# Shaping a minibinder for a halobacterial winged helix-turn-helix domain

A leucine on a loop between two helices is the landmark of this site on a winged helix-turn-helix DNA-binding domain from Halobacteria. Around it lie more leucines, two prolines and several charged side chains.

Target sequence: MSTTAADSVGDDRLTTSEYRERLRELPPSAKLVAKVLESDSPLSQGQLAEESLLPDRTVRYALNRLEDADIVGSRYSFKDARKQVYFLRT

Starting binder, 92 residues: SEDERTVRAFARVFEVLEERDVRRFIRRARGADPEEAVRLAREAARAVEEEFAGGDGAESMRRFAEAFVRAVLRRPRRRMRLFLRLLERLLQ

Structure prediction before any mutation:
Amino acid sequence: MSTTAADSVGDDRLTTSEYRERLRELPPSAKLVAKVLESDSPLSQGQLAEESLLPDRTVRYALNRLEDADIVGSRYSFKDARKQVYFLRT
Amino acid sequence: SEDERTVRAFARVFEVLEERDVRRFIRRARGADPEEAVRLAREAARAVEEEFAGGDGAESMRRFAEAFVRAVLRRPRRRMRLFLRLLERLLQ
Repeated sequence: MSTTAADSVGDDRLTTSEYRERLRELPPSAKLVAKVLESDSPLSQGQLAEESLLPDRTVRYALNRLEDADIVGSRYSFKDARKQVYFLRT
Repeated sequence: SEDERTVRAFARVFEVLEERDVRRFIRRARGADPEEAVRLAREAARAVEEEFAGGDGAESMRRFAEAFVRAVLRRPRRRMRLFLRLLERLLQ
């Protein structure tokens, strides 16, 4: 049951086993982006592309899959309000 | 060096594989002589290529896997040891 309200609560942090289970079903590009975020978080899409060695479009796809799986969240950067940064919901 | 950076980056990519397969690779590669180290590097490269096959980013990973093999070819024992140490560190 998902909420329809503006759920800004970082409420549902994943346990280690939930994280691994959800990640297992995703494509390798998503797994790689997640591993980069394990090491250095939060990061922008551009930083993820640099660190993962994936093309920008592949990183965007991976982030979409990770967000759809509720593994990754995003927020706007304080330093550049037009730029989103990504983090693991763990 | 550029080769060390390549090996370091490839270790992160290789860890996308199942943990049991990564640990098995480490066990097989420990103490490899130069000829074995090259064979194992080609095996690791193929495993990464297969993992990313058919998806967006597959070409990038193929080129990167080739660069890894070249880095190991230049100094097989040294580069394989570095690779294994990095894999072990990343598994912690």

Every structure here was predicted, and every effect came from comparing computed interfaces rather than from measurement.

At the start, the binder's first helix lay against target P28, K31, L32, K35 and V36, and its third helix also met P28. The following loop reached target R57 and T58, while the fourth helix covered the loop leucine, L53, and its neighbour L54.

## Design 1: E18->D/F52->S/D56->N

Binder loop residue E18 had no steady partner, F52 in helix 3 rested on target P28, and loop residue D56 touched target T58 and formed a salt bridge with R57. Together, the changes were expected to reduce affinity sharply, so the start remained the running best. No reliable binding arrangement emerged. Losing the aromatic cover on P28 is a plausible cause, although no change was isolated.

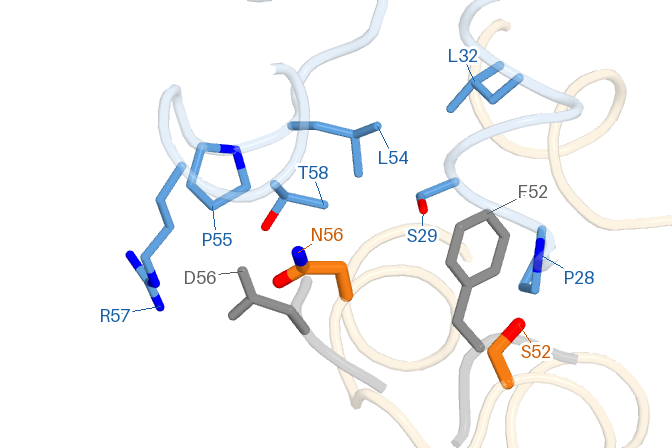
F52->S and D56->N overlaid on the earlier pose near target P28, R57 and T58, with old side chains gray, new ones orange and target residues blue. Only one of the repeated predictions is pictured each time, with dashes for its possible hydrogen bonds; the text goes by what most predictions agree on, which may be fewer bonds.

## Design 2: F64->L

In binder helix 4, F64 leaned on target L53. Leucine was expected to enhance affinity greatly, and this design became the running best. L64 met the same partner, so the contacts alone do not explain the gain. A smaller aliphatic side chain may fit against the target loop more comfortably than a rigid ring.

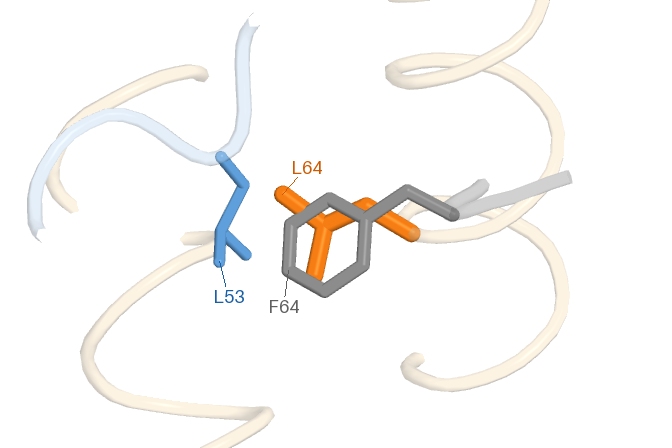
F64->L beside target L53.

## Design 3: R12->L

R12, in binder helix 1, lay across target L32 and V36 and formed a salt bridge with target E51. Predicted affinity hardly moved, and arginine stayed. L12 touched target K35 instead, while binder F52 picked up L32. The salt bridge therefore looked dispensable, perhaps because new nonpolar contact made up for it.

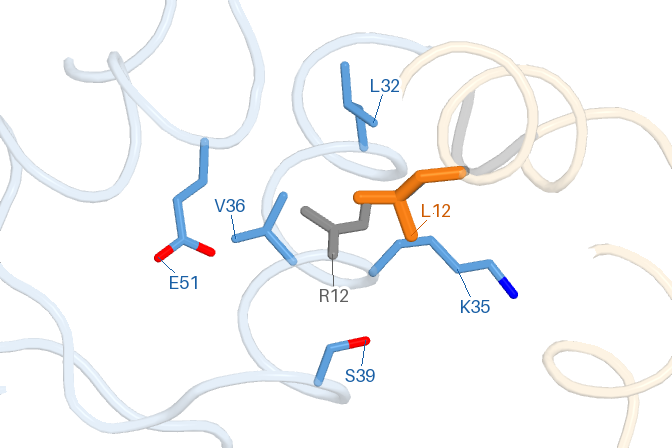
R12->L among target L32, K35, V36 and E51.

## Design 4: E15->S

Binder E15, in helix 1, only grazed target K35. The change was expected to enhance affinity and was carried forward. Serine made similarly light contact, but binder R12 now reached K35, and binder D56 regained its salt bridge with target R57. Glutamate near lysine looks attractive on paper, yet leaving room for a neighbour may have been worth more.

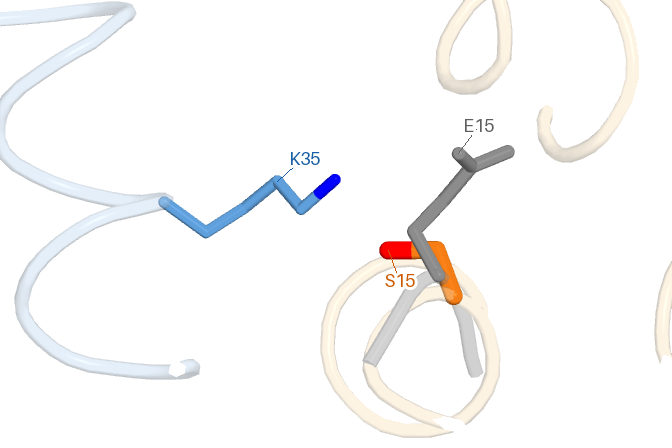
E15->S next to target K35.

## Design 5: R12->F

Binder R12 now spanned target L32, K35 and V36 and hydrogen-bonded to the backbone of target E51. A large drop in affinity was predicted, and the running best stood. The ring settled on target V36 and S39, and the salt bridge from binder D56 disappeared. Phenylalanine cannot replace that hydrogen bond, and with these neighbours its packing apparently did not compensate.

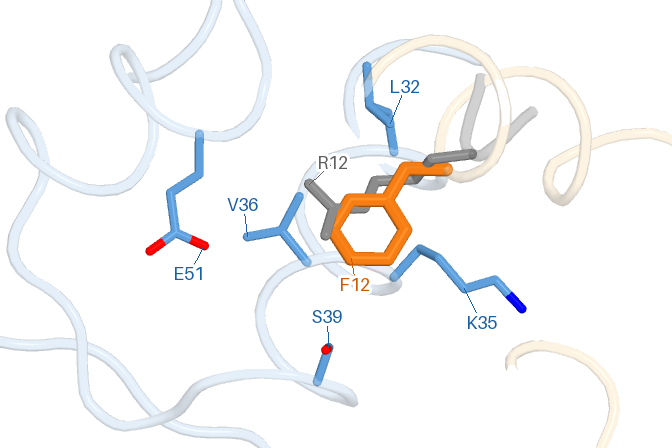
R12->F with target L32, K35, V36, S39 and E51.

## Design 6: S15->K/V16->L/D56->F

Binder S15 brushed target K35, its helix neighbour V16 nestled among P28, K31 and L32, and binder D56 engaged R57 and T58. This combination was expected to reduce affinity severely and was set aside. The binder could not be placed with confidence. Repulsion between lysines, crowding at position 16 and loss of the acidic partner for R57 could each have contributed.

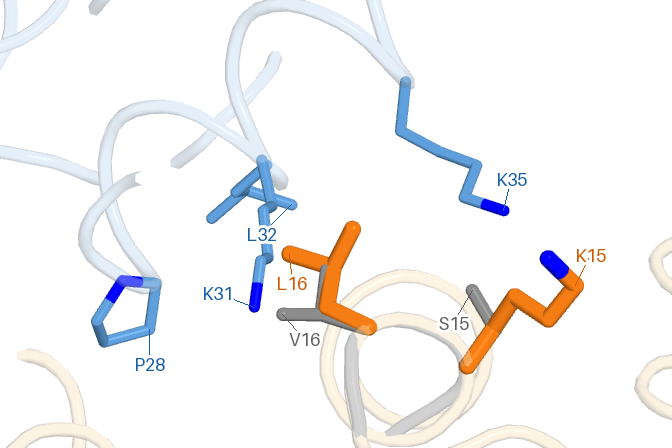
V16->L and S15->K superimposed on the earlier pose, near target P28, K31, L32 and K35.

## Design 7: L64->V

Binder L64 sat against target L53. With valine, expected affinity was essentially unchanged, so leucine was retained. V64 still reached L53. Alongside design 2, this suggested that the position suited a modest aliphatic side chain without demanding one exact shape.

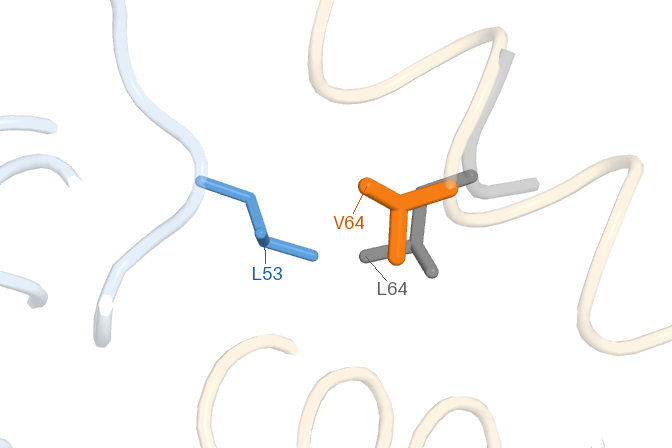
L64->V facing target L53.

## Design 8: V13->W

V13, in binder helix 1, contacted target L32. Tryptophan was expected to reduce affinity markedly and was not kept. It touched L32 and L54 and hydrogen-bonded to the backbone of target S52, while binder A9 gained L53. However, binder R12 lost L32 and K35, and binder E51 left P28. The bulky indole probably made its own contacts at the expense of the surrounding fit.

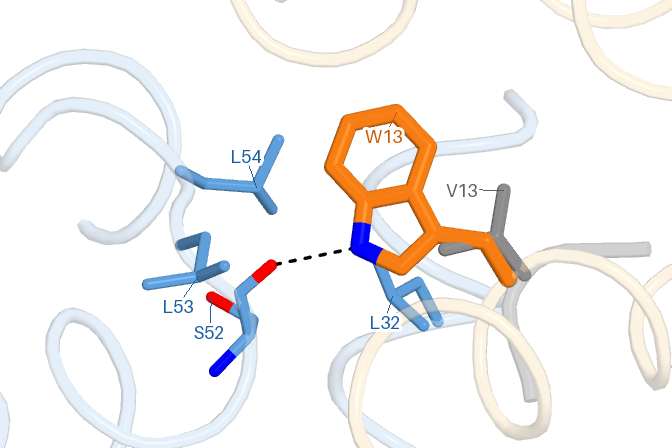
V13->W amid target L32, S52, L53 and L54.

## Design 9: S15->F

Binder S15 made only glancing contact with target K35. Predicted affinity fell steeply with phenylalanine, leaving serine in place. F15 pressed against K35, and binder R12 lost its hold on that lysine. The two binder side chains may have competed for space, which would also fit the result of design 4.

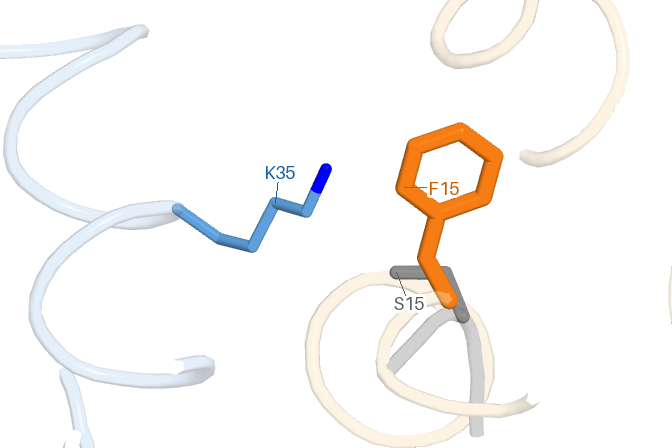
S15->F alongside target K35.

## Design 10: R12->Y/G57->Q/M61->W

Binder R12 held target L32, K35, V36 and the E51 backbone. G57, in the binder's loop, skimmed target L54, P55 and T58, while M61 in helix 4 covered L32, L53 and L54. The trio was expected to reduce affinity heavily and was dropped. No dependable pose was found. Enlarging both a glycine and a well-surrounded methionine could have crowded the interface, though the blame cannot be apportioned.

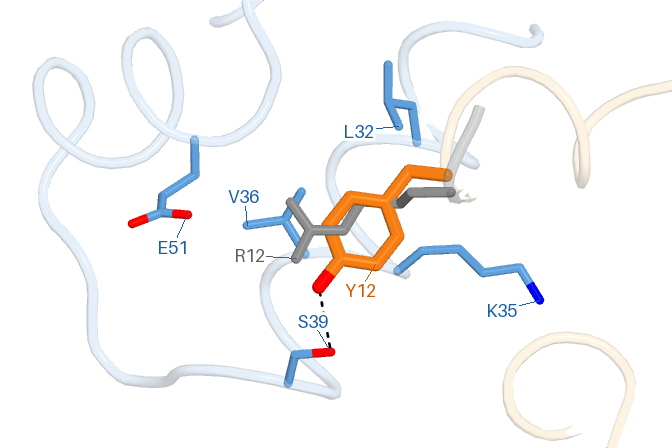
R12->Y near target L32, K35, V36 and E51.

## Design 11: V16->A/F52->L/S60->T

Binder V16 touched target P28, K31 and L32, F52 rested on P28, and S60 in helix 4 lightly met L53 and P55. Much weaker binding was predicted, so none of these changes was adopted. The binder shifted, with A16 keeping only K31 and L32, L52 staying on P28 and T60 settling on L53. Binder R12 lost L32 and its hydrogen bond, and binder E51 lost P28. Trimming two side chains around the proline may have loosened the binder's seating.

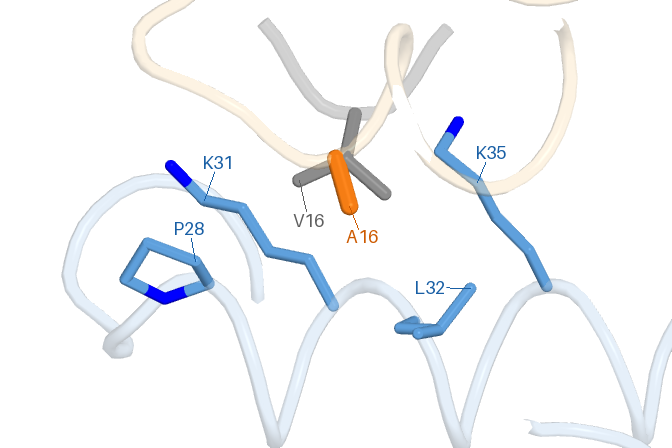
V16->A with target P28, K31, L32 and K35.

## Design 12: R12->A

This change removed the long binder side chain that reached target L32, K35, V36 and the E51 backbone. It was expected to reduce affinity substantially, and the running best held. A12 scarcely reached L32. Since leucine had been tolerated earlier, the position seemed to need enough bulk to reach the target helix more than it needed a charge.

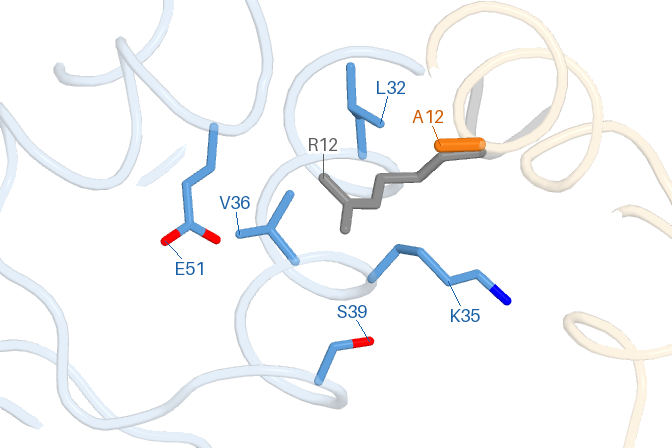
R12->A opposite target L32, K35, V36 and E51.

## Design 13: F52->K

The ring of binder F52 lay on target P28. Lysine brought a large predicted loss of affinity and was discarded. The modelled complex had no trustworthy arrangement. Aromatic faces pair well with proline rings, and a flexible, charged chain is probably a poor substitute. This single change also supported the suspicion that losing F52 mattered in designs 1 and 11.

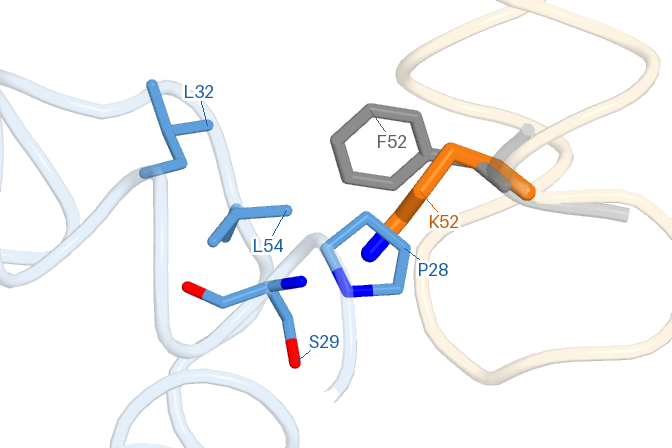
F52->K laid onto the earlier pose beside target P28, S29, L32 and L54.

## Design 14: S15->W/S60->M/L64->F

Binder S15 brushed target K35, S60 grazed L53 and P55, and L64 leaned on L53. Enlarging all three was expected to reduce affinity drastically, and the design went no further. The binder's placement was too uncertain to assign contacts. Crowding seems likely, since aromatic rings at positions 15 and 64 had each fared poorly in single comparisons.

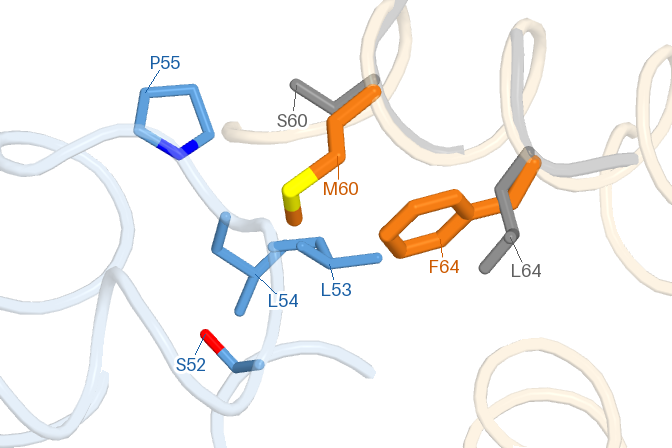
S60->M and L64->F overlaid on the earlier pose, with target S52, L53, L54 and P55.

## Design 15: A53->E/D56->E/V69->E

Binder A53 in the loop and V69 in helix 4 had no lasting target contacts, while D56 paired with target R57 and touched T58. Expected affinity stayed about level, and the running best was unchanged. E56 preserved the salt bridge, and the other glutamates found no steady partner. Binder A9, S15 and F52 gained target L53, K35 and S29, respectively, while R12 and V13 lost L32 and M61 lost L53. These gains and losses may have cancelled out.

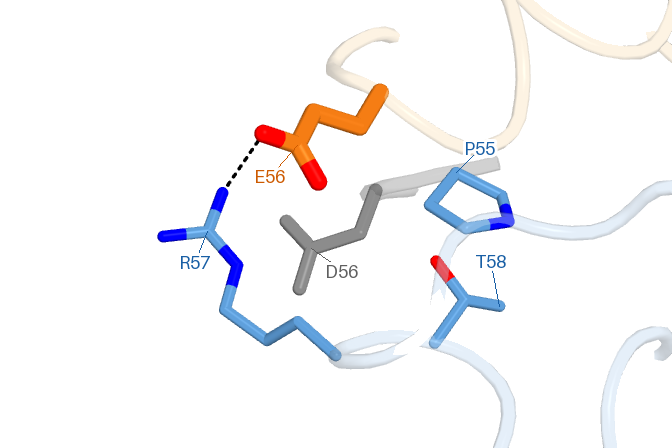
D56->E near target P55, R57 and T58.

## Design 16: R12->F/V13->A/E51->M

Binder R12 contacted target L32, K35, V36 and the E51 backbone, and V13 touched L32. The binder's own E51, in helix 3, rested on target P28. The set was expected to enhance affinity and became the running best.

F12 covered target K35, V36 and S39, A13 kept L32, and M51 kept P28. Binder A9, F52 and D56 gained target L53, S29 and Y61, respectively. Meanwhile, binder V16 lost P28, M61 lost L53, and the salt bridge to R57 disappeared. R12->F alone had fared far worse, so context mattered. Alanine may have let the ring settle, or methionine may have suited the proline better, but neither was tested separately.

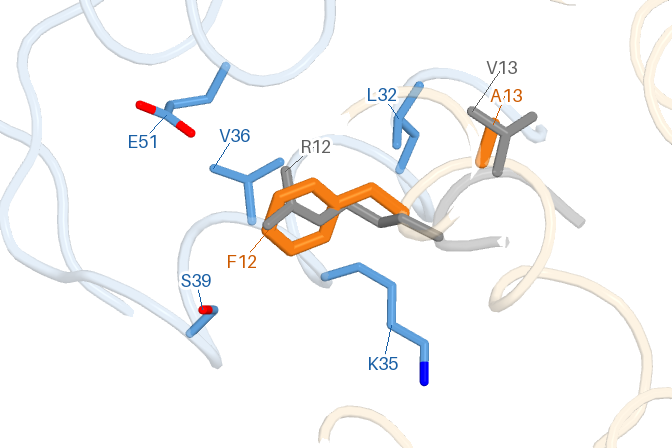
R12->F and V13->A among target L32, K35, V36, S39 and E51.

## The overall best design

Design 16 ranked highest, carrying R12->F/V13->A/E15->S/E51->M/F64->L. Its interface was confidently modelled, and its predicted affinity was far above that of the start.

Final sequence: SEDERTVRAFAFAFSVLEERDVRRFIRRARGADPEEAVRLAREAARAVEEMFAGGDGAESMRRLAEAFVRAVLRRPRRRMRLFLRLLERLLQ

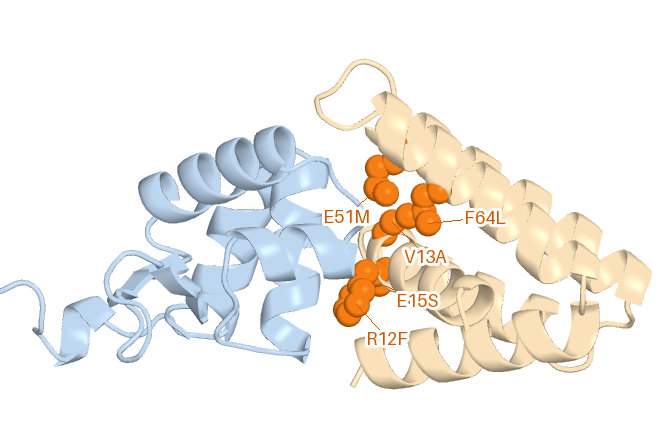
The whole final complex, with the target pale blue, the binder pale orange and side chains that differ from the start as orange spheres.

## What this target wants from a binder

The predictions favored a mostly nonpolar surface fitted around target P28, L32, L53 and L54. On the binder, that meant an aromatic F52 against the proline and leucine or valine at 64. V16 and M61 also carried the interface, although they were only varied alongside other changes.

Binder position 12 needed a substantial side chain facing target K35 and V36. Arginine and leucine both served, while phenylalanine was favored only together with A13 and M51. Small residues suited positions 13 and 15. Either acidic residue was acceptable at 56, though the best design did without its salt bridge.

The predictions argued against aromatic bulk at binder positions 13, 15 and 64, alanine at 12, and giving up the ring at 52. A new contact was no guarantee of better predicted affinity, especially when it cost neighbouring residues theirs.